# Nanobody variants against a globin domain-containing protein

The target is a globin domain-containing protein from Rhabditomorpha.

Target sequence: MSDDENEENFTQKVIDETCRLSEKQRDIIRRTFANMEKDGVKNGLKIFVRLFSEYPRYKLIWPQFRAIPDSSLMNAIELRRHASVYLKGLGKIIESMRNEEELGKQLARIAQAHIKWNVQRNHVIHMIEPVLEVVKETNGYQLDEETRVAWSVLYQVIANLIEVFRNRALHDH

Starting nanobody, numbered sequentially along its chain: QLQLVESGGGLVQAGGSMRLSCAASRNIRTYLMGWHRQAPGKQRELVAKIGNSGTNYADSVKGRFTISRDNTKNTVYLQMNSLKVEDTAVYYCAASLLIGDRSYWGQGTQVTVSS

Here is the predicted structure of the unmutated complex.
Amino acid sequence: MSDDENEENFTQKVIDETCRLSEKQRDIIRRTFANMEKDGVKNGLKIFVRLFSEYPRYKLIWPQFRAIPDSSLMNAIELRRHASVYLKGLGKIIESMRNEEELGKQLARIAQAHIKWNVQRNHVIHMIEPVLEVVKETNGYQLDEETRVAWSVLYQVIANLIEVFRNRALHDH
Amino acid sequence: QLQLVESGGGLVQAGGSMRLSCAASRNIRTYLMGWHRQAPGKQRELVAKIGNSGTNYADSVKGRFTISRDNTKNTVYLQMNSLKVEDTAVYYCAASLLIGDRSYWGQGTQVTVSS
Repeated sequence: MSDDENEENFTQKVIDETCRLSEKQRDIIRRTFANMEKDGVKNGLKIFVRLFSEYPRYKLIWPQFRAIPDSSLMNAIELRRHASVYLKGLGKIIESMRNEEELGKQLARIAQAHIKWNVQRNHVIHMIEPVLEVVKETNGYQLDEETRVAWSVLYQVIANLIEVFRNRALHDH
Repeated sequence: QLQLVESGGGLVQAGGSMRLSCAASRNIRTYLMGWHRQAPGKQRELVAKIGNSGTNYADSVKGRFTISRDNTKNTVYLQMNSLKVEDTAVYYCAASLLIGDRSYWGQGTQVTVSS
């Protein structure tokens, strides 16, 4: 297969994953994220505190957090900064949901960044429940099945794209 | 290696219409397709572009030109209506891979609008 055909096939994989998010699902995510974004740093912090409560070893992914006692995480300026960056990045993805091609570009950019940080597929999947709990809290303590599925599909798409980009990087090296 | 071949250019009177076609040698689903033009002594400029779900037009052609694509024929079209003398240019088909930096150009087709 030629280099051009390989790049076409790779691009098709990205498009196929992006299309798993239906228009209705994109609308649900935009609507429910809008409430979370009103206090994005606080809500981002809640997501990571919940993640570290469920998976204490994940604190080791971020070297700047390793030495901070778990009892001090809620007050750690490093974690607040990271939470802010995370919510801004998620906001850019969600803003791009109006245009499927722009969404594909943003998802590819985020997936590529996660490869640089050596973030694995499972790390992204394990974010689903912490995110859903904060979605629930910021949306009237209600989380219907359609909303759960929409957010879960988004994170599954990101996780799958991380593996698509990782696989290409290993073979292209 | 993607080859793009434009057709449909020629001479047309001001106020007239013309349709350009761009035939691609392979599947265009993964490409952002576009038309650019270059008038004598001027820089090449974007006229219109079309992805899988959206279009974009230069201000100078909005309402007069329509870009469309037929993925089953690997072909992109530019319908040009209400043509003006200032639309005279060589029109080029371009393809840019949606993810990545690969791009391809056709050889161009002359459009001449006479008053």

All structures are predicted, and every outcome is computed from them rather than measured.

## Step 1. Gly51Phe

Gly51Phe replaces a CDR2 glycine that only grazes target Glu101. Relative to the starting design, the initial reference, predicted binding improves. The ring rests against target Ile15, Glu100 and Glu101, probably filling space that glycine leaves empty. Binder Leu32 now packs against Glu101 and Lys49 forms a salt bridge with it, while binder Asn52 shifts its hydrogen bonding from Glu101 to Glu100. Binder Ile99 loses contact with target Lys105. This variant becomes the reference.

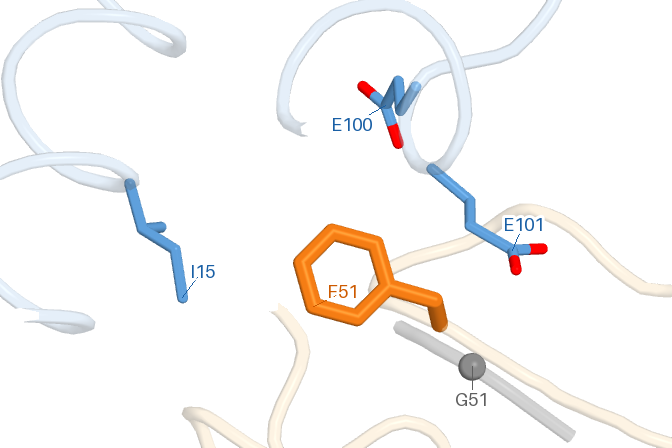
Gly51Phe with target Ile15, Glu100 and Glu101, showing the old side chain in gray, the new in orange and target residues in blue. These views use one predicted model apiece and draw its polar contacts as dashes; some don't hold up in repeat predictions, and the text doesn't count them.

## Step 2. Gly54Ser and Ser96Asn

Gly54Ser changes a CDR2 residue at the fringe of target Glu100, and Ser96Asn a CDR3 residue with no lasting target contact. The variant is expected to bind more strongly than the reference. Ser54 lies against target Asn99 and Glu100, hydrogen-bonding to the latter's side chain and backbone. Binder Ser53 and Asn56 gain hydrogen bonds to Glu100 and Asn99, respectively, while Asn96 remains unengaged. This polar network is a plausible cause, although neither replacement is tested alone. Both are carried forward.

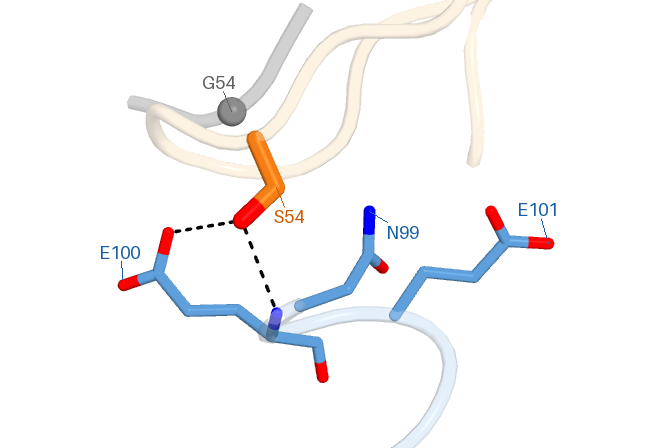
Gly54Ser with target Asn99, Glu100 and Glu101.

## Step 3. Lys49Tyr

Lys49Tyr replaces the CDR2 lysine that forms a salt bridge with target Glu101. In this variant, modelled binding is weaker than in the reference. Tyrosine packs against Glu101 and hydrogen-bonds to it, but a neutral side chain probably compensates poorly for the charge pair. Binder Ser54 also loses part of its hold on target Asn99 and Glu100.

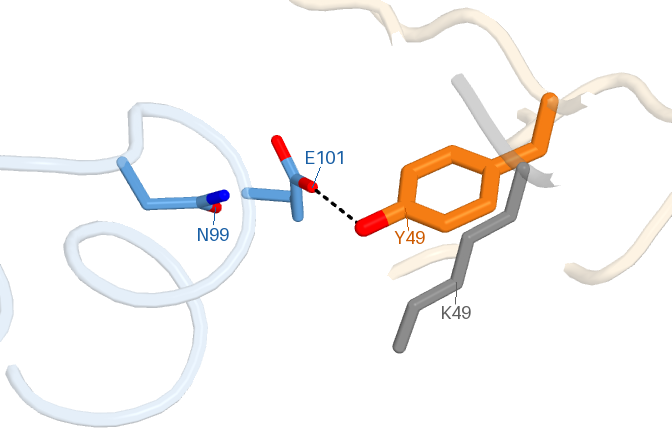
Lys49Tyr with target Asn99 and Glu101.

## Step 4. Phe51Ile

Phe51Ile substitutes a branched aliphatic group for the ring lying against target Ile15, Glu100 and Glu101. Against the reference, predicted binding deteriorates sharply. Isoleucine reaches only Glu101, and binder Asn52 and Ser53 lose contacts with Glu100, although binder Arg26 gains a salt bridge to target Asp4. Hydrophobicity alone seems insufficient without the ring's reach and shape.

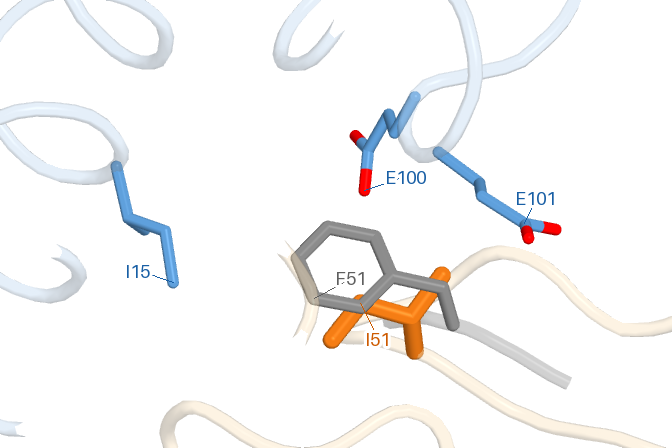
Phe51Ile with target Ile15, Glu100 and Glu101.

## Step 5. Arg29Asn and Lys49Arg

Arg29Asn changes a CDR1 residue hydrogen-bonded to target Gln12, and Lys49Arg the salt-bridge partner of target Glu101. The variant is predicted to show weaker binding than the reference. Asn29 only brushes target Gln12 and Ile15, Arg49 keeps the salt bridge, and binder Asn56 loses its hydrogen bond to target Asn99. Either the shorter asparagine or the bulkier arginine could be responsible.

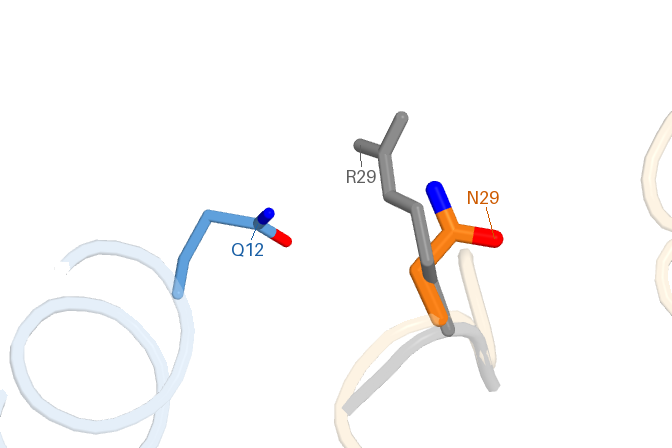
Arg29Asn with target Gln12.

## Step 6. Phe51Tyr and Ser54Asn

Phe51Tyr adds a hydroxyl to the ring contacting target Ile15, Glu100 and Glu101, while Ser54Asn enlarges the residue engaging Asn99 and Glu100. Here the computed association is weaker than in the reference. Tyr51 retains the ring's partners, but Asn54 keeps only its hydrogen bond to the Glu100 backbone, and binder Ser53 and Asn56 lose their hydrogen bonds to the target. A disrupted CDR2 network is the likely cost, and either replacement may contribute.

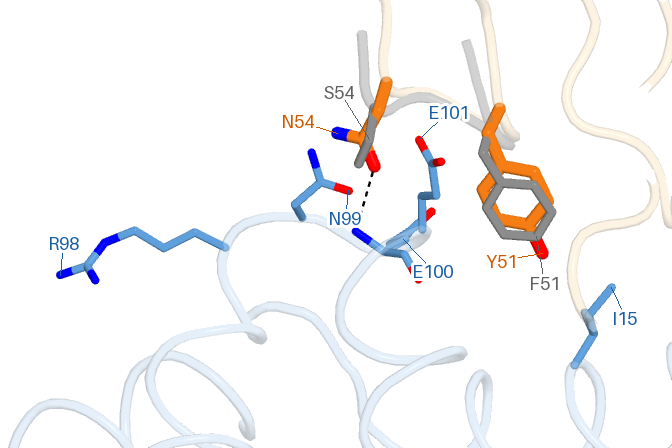
Phe51Tyr and Ser54Asn with target Ile15, Arg98, Asn99, Glu100 and Glu101.

## Step 7. Phe51Tyr and Ser54Ala

Phe51Tyr, facing target Ile15, Glu100 and Glu101, is now paired with Ser54Ala, which removes the hydroxyl from the serine bonded to Glu100. Compared with the reference, predicted binding declines. Tyr51 no longer reaches Ile15, Ala54 hardly meets the target, and binder Ser53 and Asn56 lose hydrogen bonding. The serine hydroxyl may organize this loop, though its effect cannot be separated from the tyrosine's.

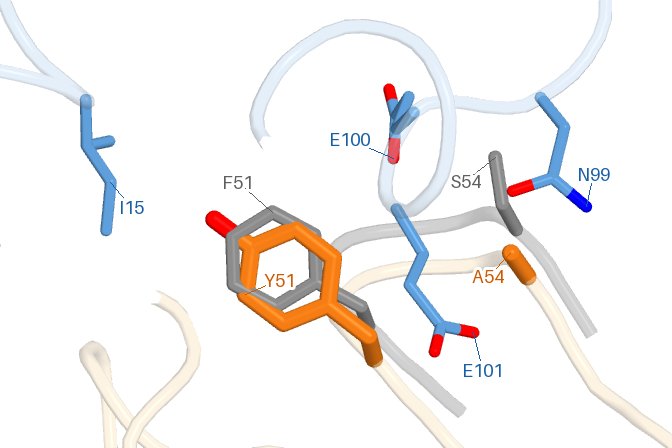
Phe51Tyr and Ser54Ala with target Ile15, Asn99, Glu100 and Glu101.

## Step 8. Leu32Lys

Leu32Lys puts a positive charge in CDR1, where leucine rests against target Glu101. The variant is expected to bind less tightly than the reference. Lys32 forms a salt bridge with Glu101 but sits near target Lys105, and binder Ser54 loses much of its contact with target Glu100. Repulsion between the lysines and the disturbance in CDR2 may outweigh the new charge pair.

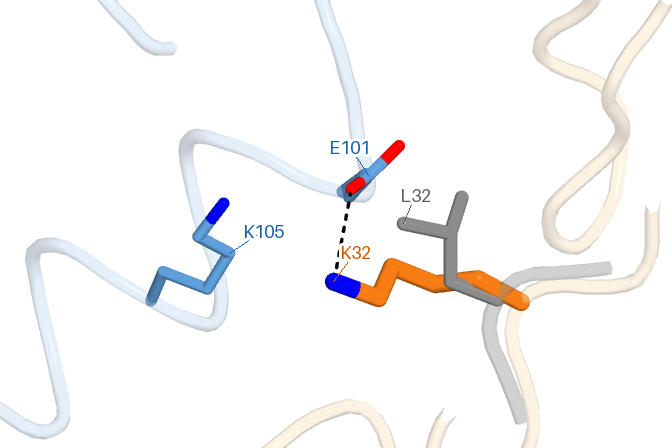
Leu32Lys with target Glu101 and Lys105.

## Step 9. Asn52Lys

Asn52Lys replaces a CDR2 residue that packs against target Glu100 and hydrogen-bonds to it. In this variant, modelled binding is about as strong as in the reference. Lysine touches target Cys19 and Glu100 without a hydrogen bond or salt bridge, so added packing may offset the lost bond. The reference keeps Asn52.

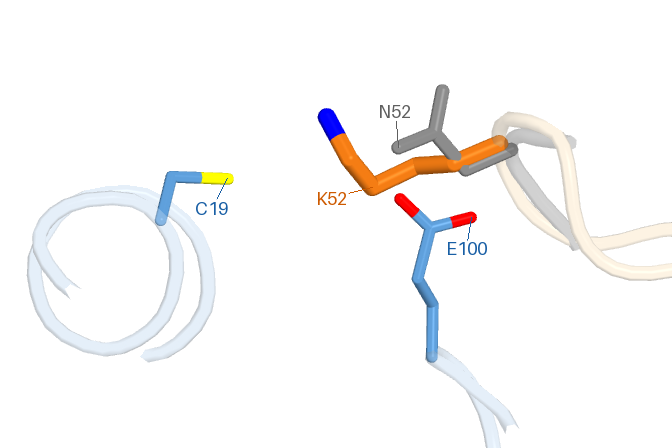
Asn52Lys with target Cys19 and Glu100.

## Step 10. Arg102Ile

Arg102Ile replaces the CDR3 arginine that forms a salt bridge with target Asp4. Relative to the reference, predicted binding is essentially unchanged. Isoleucine lies against target Asp4 and Glu7, which suggests that the salt bridge contributes little or that packing can stand in for it. Arg102 is retained.

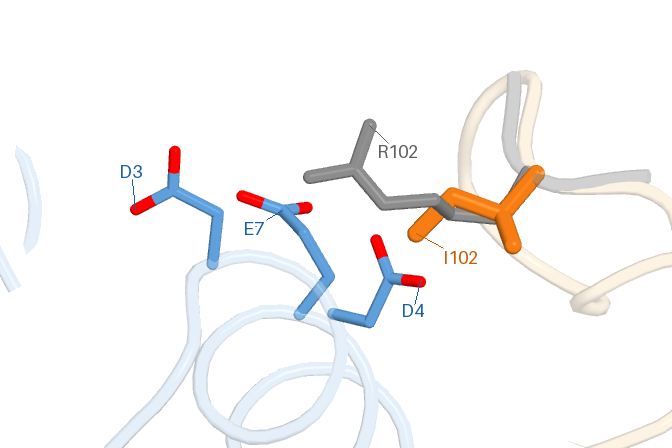
Arg102Ile with target Asp3, Asp4 and Glu7.

## Step 11. Leu97Val

Leu97Val shortens a CDR3 side chain seated against target Glu7, Glu8 and Thr11. The variant is predicted to bind far more weakly than the reference. Valine makes no persistent contact, binder Leu98 leaves target Ile15, and binder Ile99 loses its packing and backbone hydrogen bond with Thr11. A new salt bridge from binder Arg26 to target Asp4 does not compensate. Leucine probably anchors the loop on this helix.

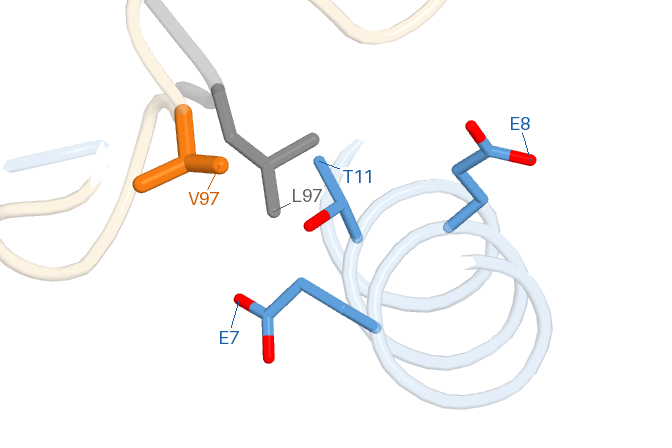
Leu97Val with target Glu7, Glu8 and Thr11.

## Step 12. Ser54Met

Ser54Met introduces a long, nonpolar side chain where serine touches target Asn99 and hydrogen-bonds to Glu100. In this variant, the computed interaction is weaker than in the reference. Methionine packs against target Asn99 and Glu101, but the hydrogen bonds from binder positions 53, 54 and 56 disappear. This single replacement supports the inference that a small polar residue suits the site.

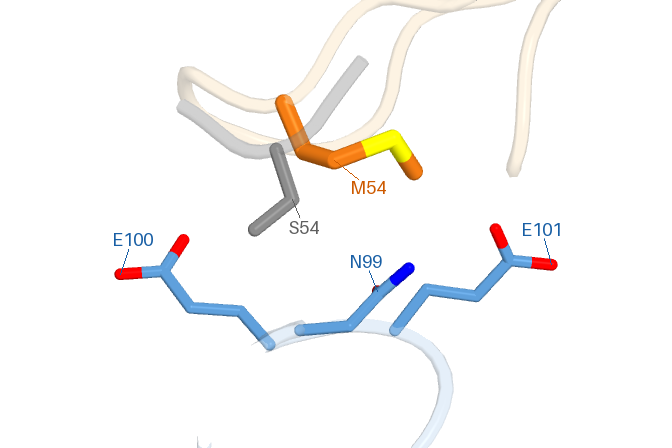
Ser54Met with target Asn99, Glu100 and Glu101.

## Step 13. Leu32Val

Leu32Val trims the CDR1 side chain lying against target Glu101. Against the reference, predicted binding improves. Valine touches the same residue and no other contact changes, so the contacts do not explain the gain. This variant becomes the reference.

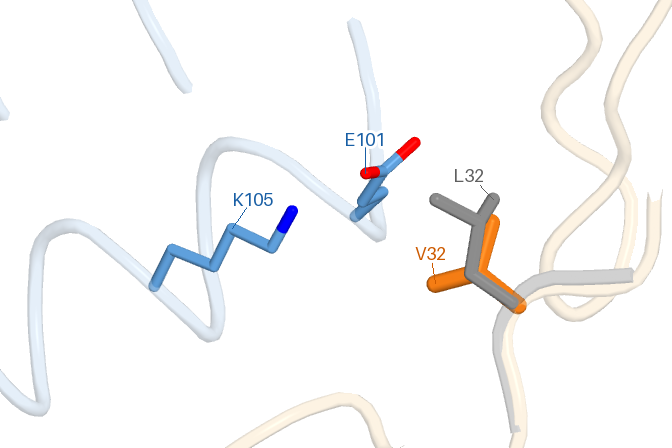
Leu32Val with target Glu101 and Lys105.

## Step 14. Phe51Tyr and Leu97Phe

Phe51Tyr modifies the ring against target Ile15, Glu100 and Glu101, and Leu97Phe enlarges the residue against target Glu7, Glu8 and Thr11. The variant is expected to show much weaker binding than the reference. Tyr51 keeps the same partners, whereas Phe97 lies against target Asp4 and Glu7. Binder Leu98 shifts from Ile15 to Thr11, and binder Ile99 loses its hold on Thr11. The resemblance to Leu97Val suggests a displaced CDR3, although the tyrosine may also contribute.

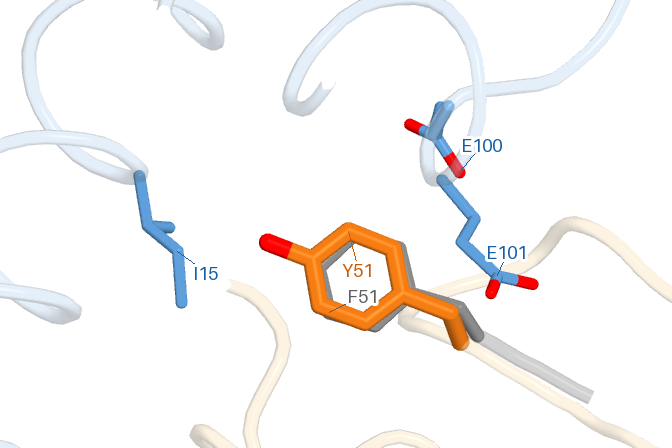
Phe51Tyr with target Ile15, Glu100 and Glu101.

## Step 15. Thr55Ser

Thr55Ser removes a methyl group from a CDR2 residue in marginal contact with target Asn99. Here modelled binding is about as strong as in the reference. Serine is equally peripheral, so the methyl probably matters little. The reference keeps Thr55.

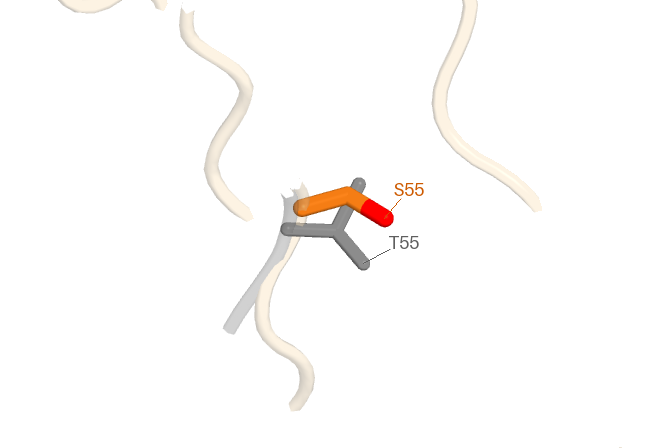
Thr55Ser, with no target residue near enough to be drawn.

## Step 16. Thr30Pro

Thr30Pro places proline in CDR1, where threonine contacts target Thr11, Gln12 and Ile15. Relative to the reference, predicted binding stays about level. Proline rests against target Glu8 and Thr11, apparently trading one patch of helix for a comparable one. The replacement is not carried forward.

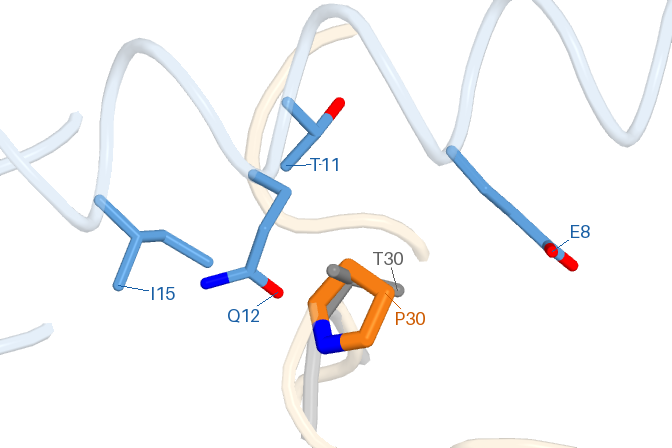
Thr30Pro with target Glu8, Thr11, Gln12 and Ile15.

## Step 17. Leu98Arg

Leu98Arg brings a charge into CDR3, where leucine sits among target Ile15, Glu101 and Lys105. The variant is predicted to bind far more weakly than the reference. The complex cannot be modelled reliably, so the new contacts are unknown. A long, cationic side chain may be poorly tolerated beside Ile15 and Lys105, but this remains conjecture.

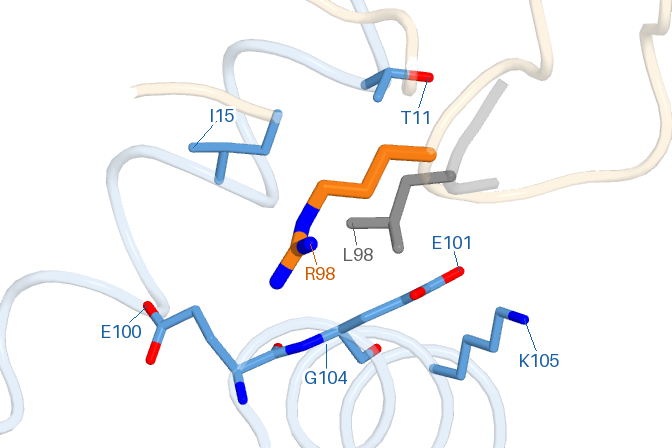
Leu98Arg with target Thr11, Ile15, Glu100, Glu101, Gly104 and Lys105.

## The resulting design and the target's preferences

The best design is the reference from step 13, carrying Leu32Val, Gly51Phe, Gly54Ser and Ser96Asn. Its interface is modelled with confidence, and its predicted binding is far stronger than that of the starting nanobody.

Final sequence: QLQLVESGGGLVQAGGSMRLSCAASRNIRTYVMGWHRQAPGKQRELVAKIFNSSTNYADSVKGRFTISRDNTKNTVYLQMNSLKVEDTAVYYCAANLLIGDRSYWGQGTQVTVSS

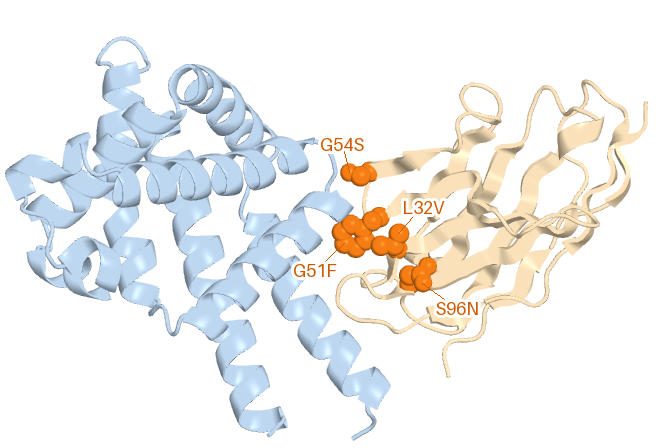
The final complex, with the target in pale blue, the binder in pale orange and side chains that differ from the start as orange spheres.

The predictions favor a binder that joins closely fitted hydrophobic side chains to a polar network. In CDR3, they favor leucine at 97 against target Glu7, Glu8 and Thr11, and leucine at 98 against target Ile15, Glu101 and Lys105, with binder Ile99 holding Thr11. In CDR2, they favor phenylalanine at 51 spanning target Ile15, Glu100 and Glu101, lysine at 49 paired with Glu101, and serine at 54, which joins binder Ser53 and Asn56 in the hydrogen bonding around target Asn99 and Glu100. At binder position 32, small, uncharged valine is preferred. Positions 30, 52, 55 and 102 tolerate the replacement tried at each.

The predictions disfavor valine at 97, arginine at 98 and isoleucine at 51 most strongly among single replacements, and also tyrosine at 49, methionine at 54 and a positive charge at 32 near target Lys105. Variants with tyrosine at 51 or phenylalanine at 97 also fare worse, though these replacements are tested only in combination.